Client: The target is an M48 family metallopeptidase from Gammaproteobacteria: MGISSHADKKIREKVRRYESLVGVETGVVRTKEFKSRWGSCTPYGDLEFNRVIVMAPNRVVDYVVVHELCHLTHHDHSPQFWKEVERVMPDYKEHKEWLRGNAQNLII

The starting nanobody, numbered sequentially rather than by an antibody scheme, is: EVQLVESGGGLVQPGRSLTLSCAASGFTLSNSNIGWYRQAPGKQRELVAAIVDDDTFYADSVKGRFTISRDNAKNSIYLQMNSLRPEDTALYYCAALDSKTDKLYWGQGTQVTVSS

Here is the predicted structure of the unmutated complex.
């Protein structure tokens, strides 16, 4: 009964850490089952993360968190979006590549 | 060279149990993120159960029926599957993340078929 909440807690702590660096405020943060993505950002500023990311390296999880936080201000994958991701996480490309190489199906 | 080898799959009737095993060689599982994934025909691979930092995680569809465990002395992980249903039919893979190299290793899979 604490097992699912441990994943949520760990992810929420990362969100709170990166919120200040990105310069945004989030709503509810939770993990759930997704079929085709690593995370999502709702129009109300809630963040949802694919619970499968618990298997990924810690810095890759950081990248997914930063990616979704940047969607609060950049609603596409424009050059401005990637500039913001890179400002917060200069090594993001390594982690993005890890996800691409380890996704067996369409994810993100 | 790293290998993960699954075993224990088979054809079983609904309501029965199976235990899957995954033996690792070429690295030590004790400090790894480990998990079981499954892929049904025509569906995406999904995480079924995982152990990360001694915490366990389960898909909602298997919670209460499946149990993941690790035996460090045998360098192996297990999935105890109880109360099996036809929708549990899938190819089951074990996976492990080597924390030293950030490489994610996969087994070849073992087939579980639940049918009356």
């Amino acid at each position: 009964m604490g097992i699912s909440s441990h994943a949520d807690k760990k992810i929420r702590e990362k969100v709170r850490r990166y919120e200040s660096l990105v310069g945004v405020e989030t709503g509810v943060v939770r993990t759930k089952e997704f079929k085709s993505r690593w995370g999502s950002c709702t129009p109300y500023g809630d963040l949802e993360f694919n619970r499968v990311i618990v298997m990924a390296p810690n810095r890759v999880v950081d990248y997914v968190v930063v990616h979704e936080l940047c969607h609060l201000t950049h609603h596409d994958h424009s050059p401005q979006f990637w500039k913001e991701v890179e400002r917060v996480m200069p090594d993001y490309k390594e982690h993005k590549e890890w996800l691409r190489g380890n996704a067996q199906n369409l994810i993100i | 060279e790293v290998q993960l080898v699954e075993s224990g799959g088979g054809l079983v009737q609904p309501g029965r149990s199976l235990t899957l095993s995954c033996a690792a060689s070429g690295f030590t599982l004790s400090n790894s993120n480990i998990g079981w994934y499954r892929q049904a025909p025509g569906k995406q691979r999904e995480l079924v159960a995982a152990i990360v930092d001694d915490d366990t995680f389960y898909a909602d569809s298997v919670k209460g029926r499946f149990t993941i465990s690790r035996d460090n002395a045998k360098n192996s992980i297990y999935l105890q599957m109880n109360s099996l249903r036809p929708e549990d039919t899938a190819l089951y893979y074990c996976a492990a993340l080597d924390s030293k190299t950030d490489k994610l290793y996969w087994g070849q899979g073992t087939q579980v078929t639940v049918s009356s």

Consultant: Every structure and binding outcome here is a computed prediction, not a measurement.

Client: The first round makes I34V in the binder's CDR1, where Ile34 only grazes target Met55. Does the binder attach better than before?

Consultant: No, it is predicted to attach about as before. Valine grazes the same methionine, so the missing methyl group probably matters little. Binder Gln44 loses its hydrogen bond to the backbone of target Lys35. The starting design remains the baseline.

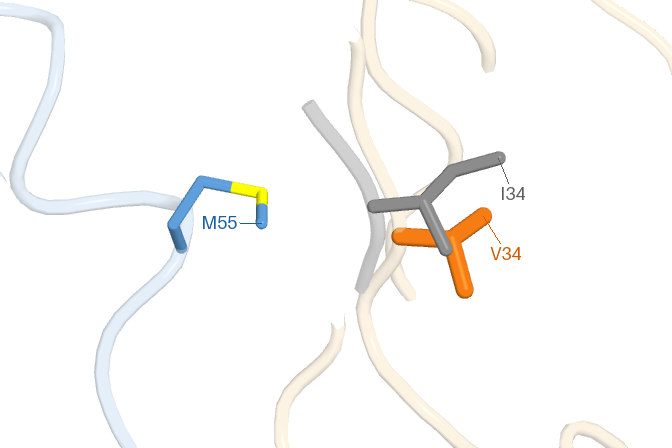
I34V beside target Met55, with the old side chain gray, the new one orange and the target blue. In every panel, a dashed line is a polar contact in that particular model; the text counts only contacts that most of the models share.

Client: Next, I34V comes with D55S in CDR2 and K103T in CDR3. Binder Asp55 lightly touches target Lys10, and binder Lys103 has no stable contact. Does this variant gain or lose affinity?

Consultant: Neither; predicted affinity is conserved, and the baseline stays. The new Ser55 rests against target His6, Thr103 finds no steady partner, and binder Gln44 again loses its hydrogen bond. These changes may be minor or may offset one another.

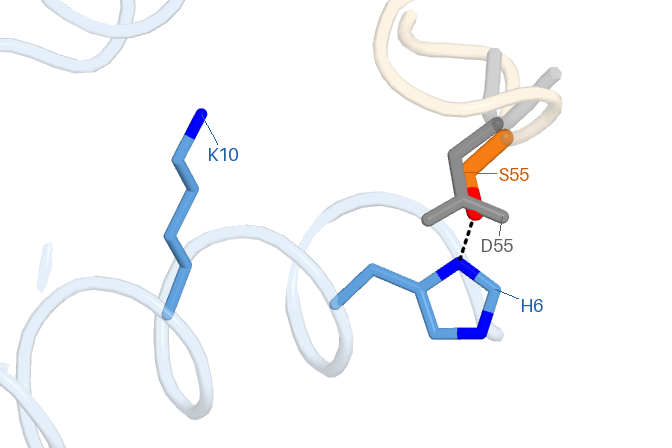
D55S with target His6 and Lys10.

Client: In CDR3, Leu104 lies against target Trp98. Describe the predicted binding consequence of L104F.

Consultant: Improvement. Phe104 sits against target Met55, Asn105 and Leu106, and its larger, flat ring probably covers this partly hydrophobic patch better than leucine can. Binder Asn33 also gains a hydrogen bond to the backbone of target Ala56, and binder Thr56 a backbone hydrogen bond to target His6. L104F joins the baseline.

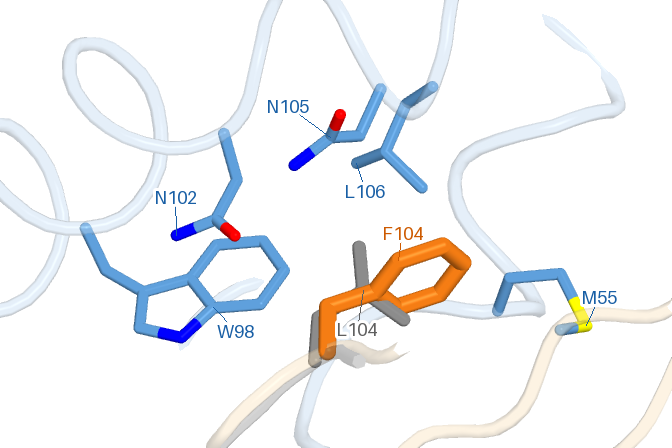
L104F among target Met55, Trp98, Asn105 and Leu106.

Client: Binder Asn33 contacts target Met55 and hydrogen-bonds to the backbone there and at Ala56. Its CDR1 neighbors Ile34 and Gly35 just brush that methionine. Should the combination of N33E, I34A and G35A be avoided?

Consultant: Yes, predicted binding drops sharply, and the mutations are discarded. No reliable bound arrangement emerges, so the new contacts are unknown. Glutamate lacks the amide that lets asparagine donate hydrogen bonds, and alanine may crowd the glycine's site, but this round cannot separate the causes.

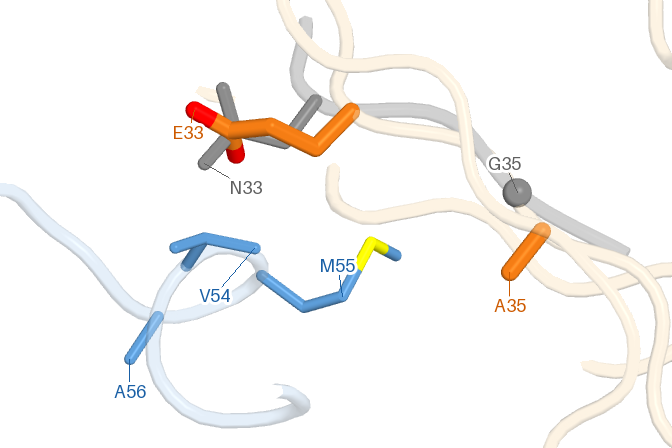
N33E and G35A near target Val54, Met55 and Ala56.

Client: Now take G35M, F57Q and L97Y. Binder Gly35 skims target Met55, Phe57 in CDR2 contacts target His6, Ala7, Lys10 and Val54, and Leu97 in CDR3 meets target Pro57 and Trp98. Does the binder attach better afterward?

Consultant: No, it is predicted to attach far less well, so the baseline holds. The binder cannot be placed with confidence. Added bulk at its positions 35 and 97, or a polar amide replacing the ring at 57, could each contribute.

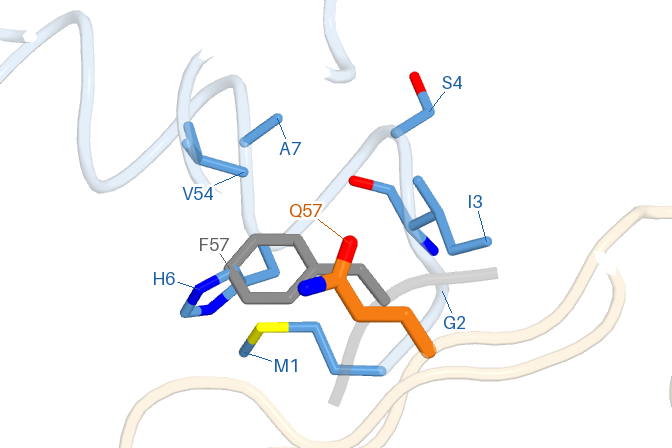
F57Q beside target residues including His6, Ala7 and Val54.

Client: Asp53 in CDR2 forms a salt bridge with target Lys10. Explain whether D53W gains or loses affinity against the baseline.

Consultant: It loses predicted affinity. Tryptophan lies against target Lys10, Val54 and Val61, but it cannot pair with the lysine's positive charge as a carboxylate does. The added packing apparently fails to repay the lost salt bridge, and the binder keeps Asp53.

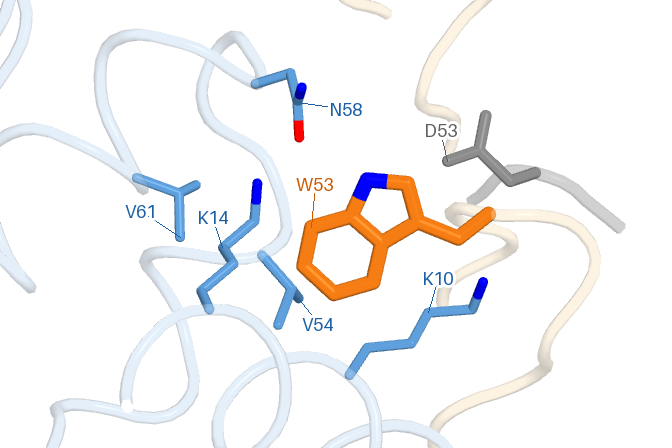
D53W with target Lys10, Val54 and Val61.

Client: The next round combines N33E, I34V and F104L. Binder Asn33 bonds to the target backbone at Met55 and Ala56, binder Ile34 grazes that methionine, and binder Phe104 covers target Met55, Asn105 and Leu106. What is the expected effect on binding?

Consultant: Decline. It is a large one, with no dependable model of the complex, and the baseline stands. Undoing the favorable L104F probably costs something. N33E has now appeared in two steep losses, which makes it suspect without isolating it.

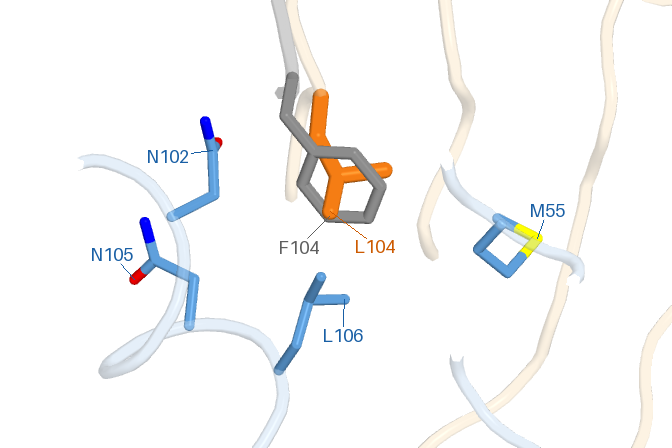
F104L against target Met55, Asn102, Asn105 and Leu106.

Client: What about I34V with S99A and D102E? In CDR3, Ser99 has no lasting contact, while Asp102 touches target Pro57 and makes a backbone hydrogen bond to target Trp98. Should this set be avoided?

Consultant: Not necessarily; it is predicted to be neutral, though it isn't carried forward. The new Glu102 keeps both contacts and adds a salt bridge with target Arg59, while contacts at the other two positions are unchanged. The bridge brings no evident gain, perhaps because water competes for the charges.

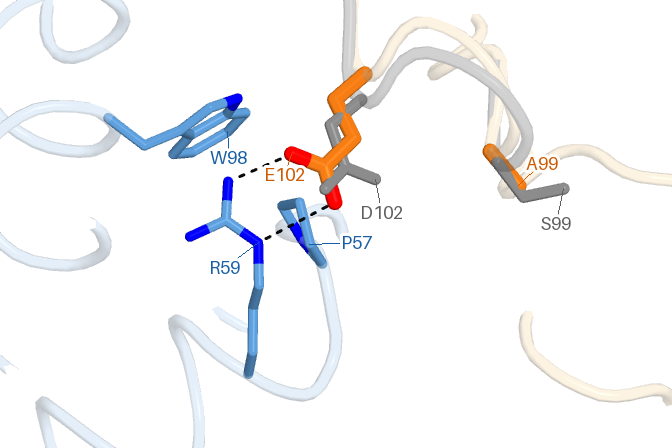
D102E and S99A with target Pro57, Arg59 and Trp98.

Client: F57Y, L97Y and D102L come together next. Binder Phe57 leans on target His6, Ala7, Lys10 and Val54, and binder Leu97 and Asp102 both engage target Pro57 and Trp98. Is attachment any better?

Consultant: No, modelled attachment is much weaker, and none of these is kept. There is no trustworthy structure to inspect. Tyrosine may be too large at binder position 97, but the added hydroxyl at 57 or the lost charge at 102 could also matter.

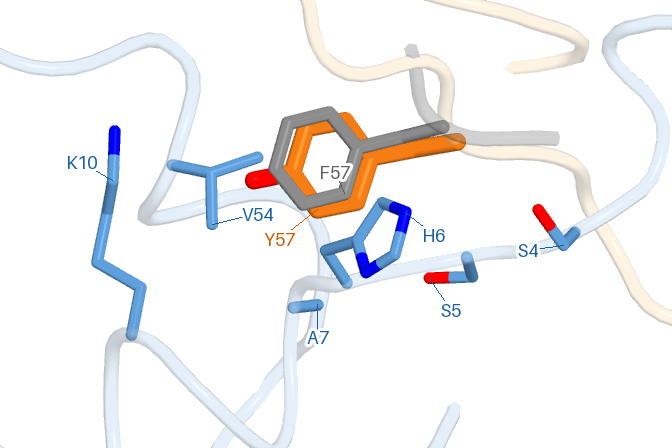
F57Y near target His6, Ala7, Lys10 and Val54.

Client: I34V returns alone, now on the baseline carrying Phe104, where binder Ile34 still only brushes target Met55. Is affinity gained or lost?

Consultant: Neither; computed affinity holds level, and the baseline is unchanged. Valine makes the same marginal contact, suggesting that either branched hydrophobic side chain serves here.

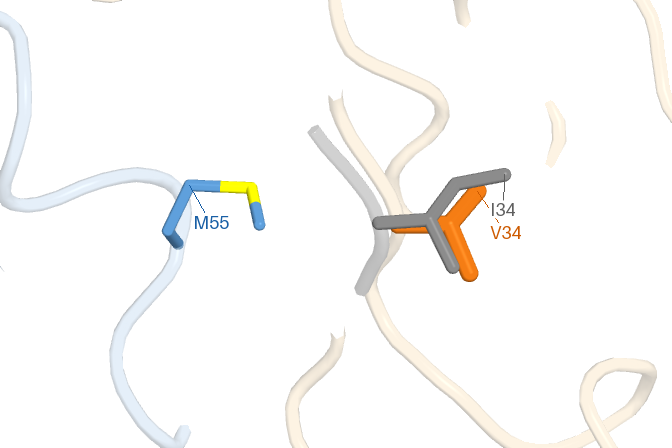
I34V next to target Met55.

Client: F57L replaces the binder ring that contacts target His6, Ala7, Lys10 and Val54. What is the predicted change in binding?

Consultant: None. Leucine settles against target Ile3 and His6, while binder framework residue Leu47 trades target Met55 for Ile3. The new contacts seem to compensate for the old, so an aromatic ring looks dispensable. The baseline keeps Phe57.

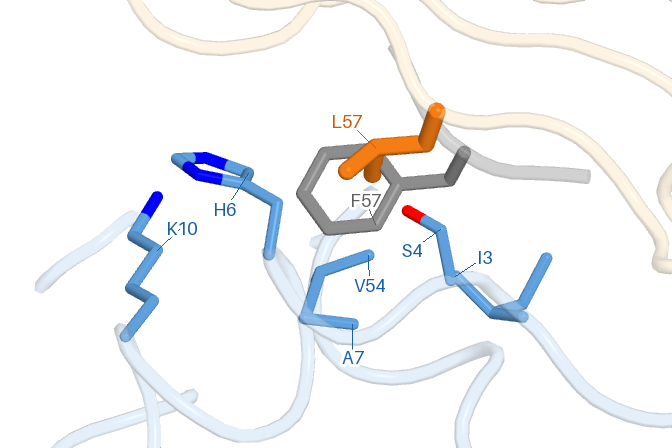
F57L with target Ile3, His6, Ala7, Lys10 and Val54.

Client: Binder Asp53 pairs with target Lys10, binder Leu97 rests on target Pro57 and Trp98, and binder Phe104 on target Met55, Asn105 and Leu106. Should a variant with D53Y, L97Y and F104R be avoided?

Consultant: Yes, expected binding falls steeply, and the variant is set aside. Its placement on the target is too uncertain to read. It removes a salt bridge, enlarges a packing residue and brings a charge to a partly hydrophobic patch, any of which might hurt.

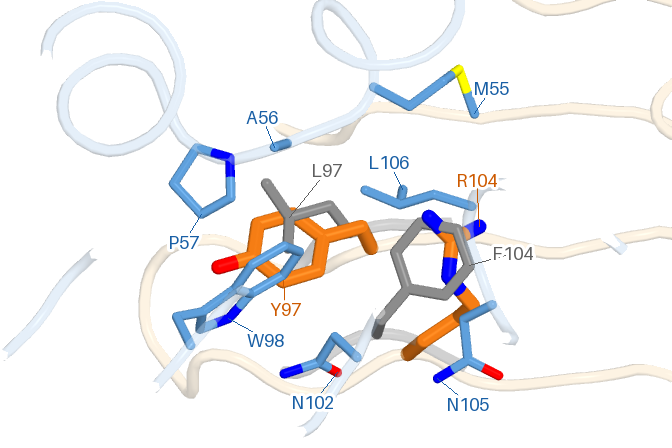
F104R and L97Y among target Met55, Pro57, Trp98, Asn105 and Leu106.

Client: G35S is a single mutation at the CDR1 glycine that scarcely reaches target Met55. Does the binder attach better with it?

Consultant: No, it attaches far less well in the prediction, so Gly35 stays. No convincing complex forms, and the glycine's faint contact doesn't explain such a loss. There may be no room for a side chain, or the backbone may need glycine's flexibility. Either would fit the losses in the variants with alanine or methionine here.

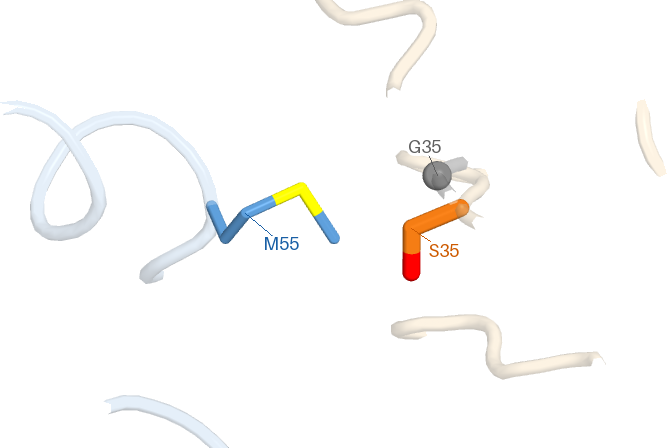
G35S beside target Met55.

Client: Binder Leu97 nestles against target Pro57 and Trp98. Does L97N gain or lose affinity relative to the baseline?

Consultant: It loses a great deal of predicted affinity and is dropped. Its contacts cannot be assigned reliably, but a polar amide is probably a poor partner for those largely nonpolar rings. The variants containing L97Y also fare badly, hinting that both size and hydrophobicity matter.

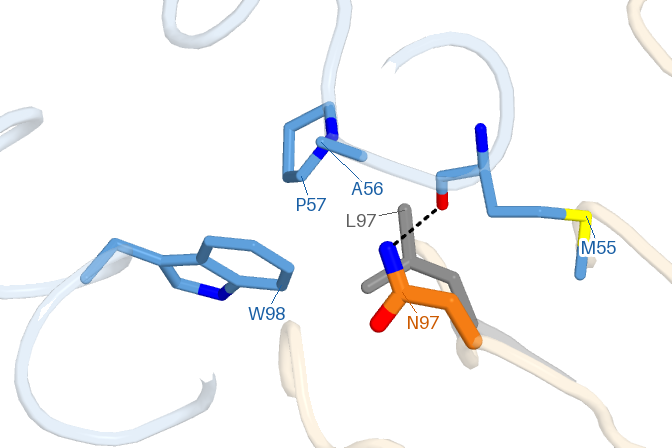
L97N with target Met55, Ala56, Pro57 and Trp98.

Client: Now I34V accompanies D55F and D102E. In this baseline, binder Asp55 has no steady partner, and binder Asp102 meets target Pro57 and Trp98. Give me a verdict on the computed effect on binding.

Consultant: None. The new Phe55 reaches target His6, Glu102 again bridges to target Arg59, and Val34 still skims target Met55. Extra contacts evidently need not strengthen predicted binding, and the baseline stays.

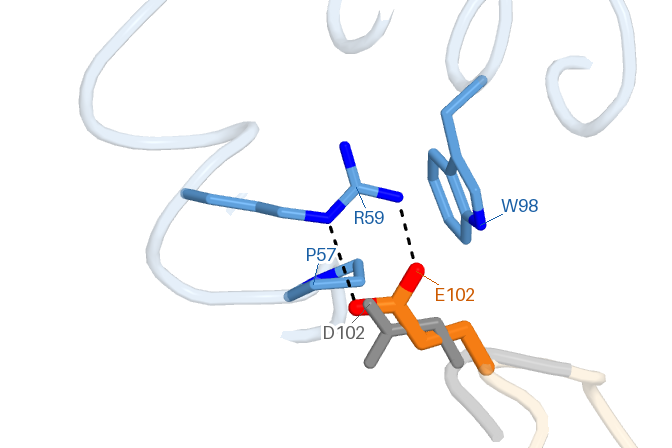
D102E near target Pro57, Arg59 and Trp98.

Client: Consider I34V, D55G and F57T. Binder Ile34 grazes target Met55, binder Asp55 holds nothing consistently, and binder Phe57 lies across target His6, Ala7, Lys10 and Val54. Should these mutations be avoided?

Consultant: No, they boost predicted binding, and all three enter the baseline. Thr57 hydrogen-bonds to the backbone of target Ala7 and contacts both that residue and target Arg51. Gly55 brushes target His6, and Val34 keeps its light contact. Binder Tyr37 gains contact with target Val52, while the binder's own Val52 takes over from Thr56 in making a backbone hydrogen bond to target His6.

A small hydroxyl-bearing residue and a flexible glycine may let CDR2 seat more snugly, though neither is tested alone.

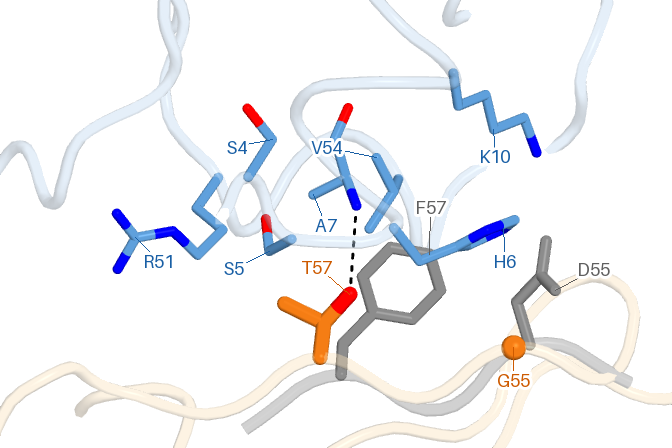
F57T and D55G with target His6, Ala7, Lys10, Arg51 and Val54.

Client: On that baseline come S32N, D54E and D102E. Ser32 in CDR1 and Asp54 in CDR2 lack stable contacts. Binder Asp102 touches target Pro57, bonds through the backbone to target Trp98, and now also has a salt bridge with target Arg59. Does the binder attach better than before?

Consultant: Yes, it is predicted to attach better, and all three are kept. Glu102 makes the same contacts as the aspartate, and Asn32 and Glu54 find no steady partners. The only addition is binder Val52 touching target Lys10. The contacts don't clearly explain the gain, and D102E has appeared in neutral combinations, so no single mutation earns the credit.

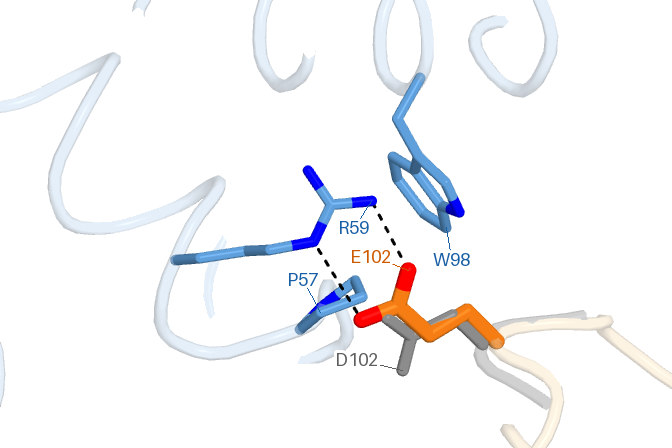
D102E alongside target Pro57, Arg59 and Trp98.

Client: Which design is best overall?

Consultant: The one carrying S32N, I34V, D54E, D55G, F57T, D102E and L104F. It is predicted to bind far better than the start, with moderate confidence in its modelled interface. Its sequence is: EVQLVESGGGLVQPGRSLTLSCAASGFTLSNNNVGWYRQAPGKQRELVAAIVDEGTTYADSVKGRFTISRDNAKNSIYLQMNSLRPEDTALYYCAALDSKTEKFYWGQGTQVTVSS

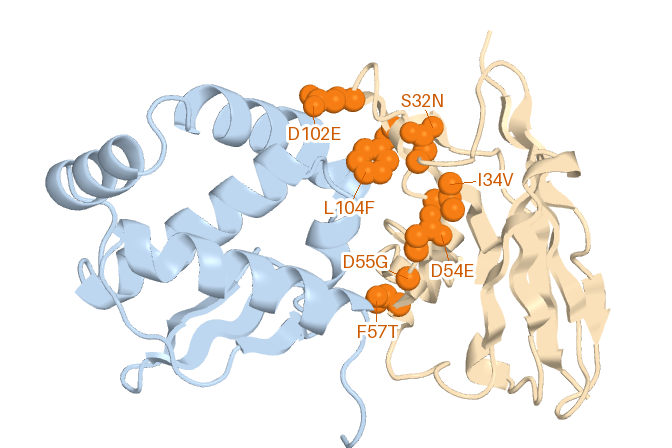
The final complex, with the target pale blue, the binder pale orange and side chains that differ from the start as orange spheres.

Client: What does this target want from a binder?

Consultant: The predictions favor hydrophobic cover around target Met55, Pro57, Trp98 and Leu106, supplied by an aromatic Phe104 and an aliphatic Leu97. The binder's framework helps, with Tyr37 and Leu47 against target Val52, and Trp106 hydrogen-bonding to target Asn105.

They also favor specific polar partners. Binder Asn33 offers an amide to the target backbone, at Val54 and Met55 in the final design, and binder Asp53 offers a negative charge to target Lys10. Either acidic residue at binder position 102 can pair with target Arg59. In CDR2, a small hydrogen-bonding Thr57 suits target Ala7, at least alongside binder Gly55 and Val34.

The predictions argue against adding a side chain at binder Gly35, making Leu97 polar, or trading Asp53's charge for bulk. N33E, L97Y and F104R also look risky, although they appear only in combinations.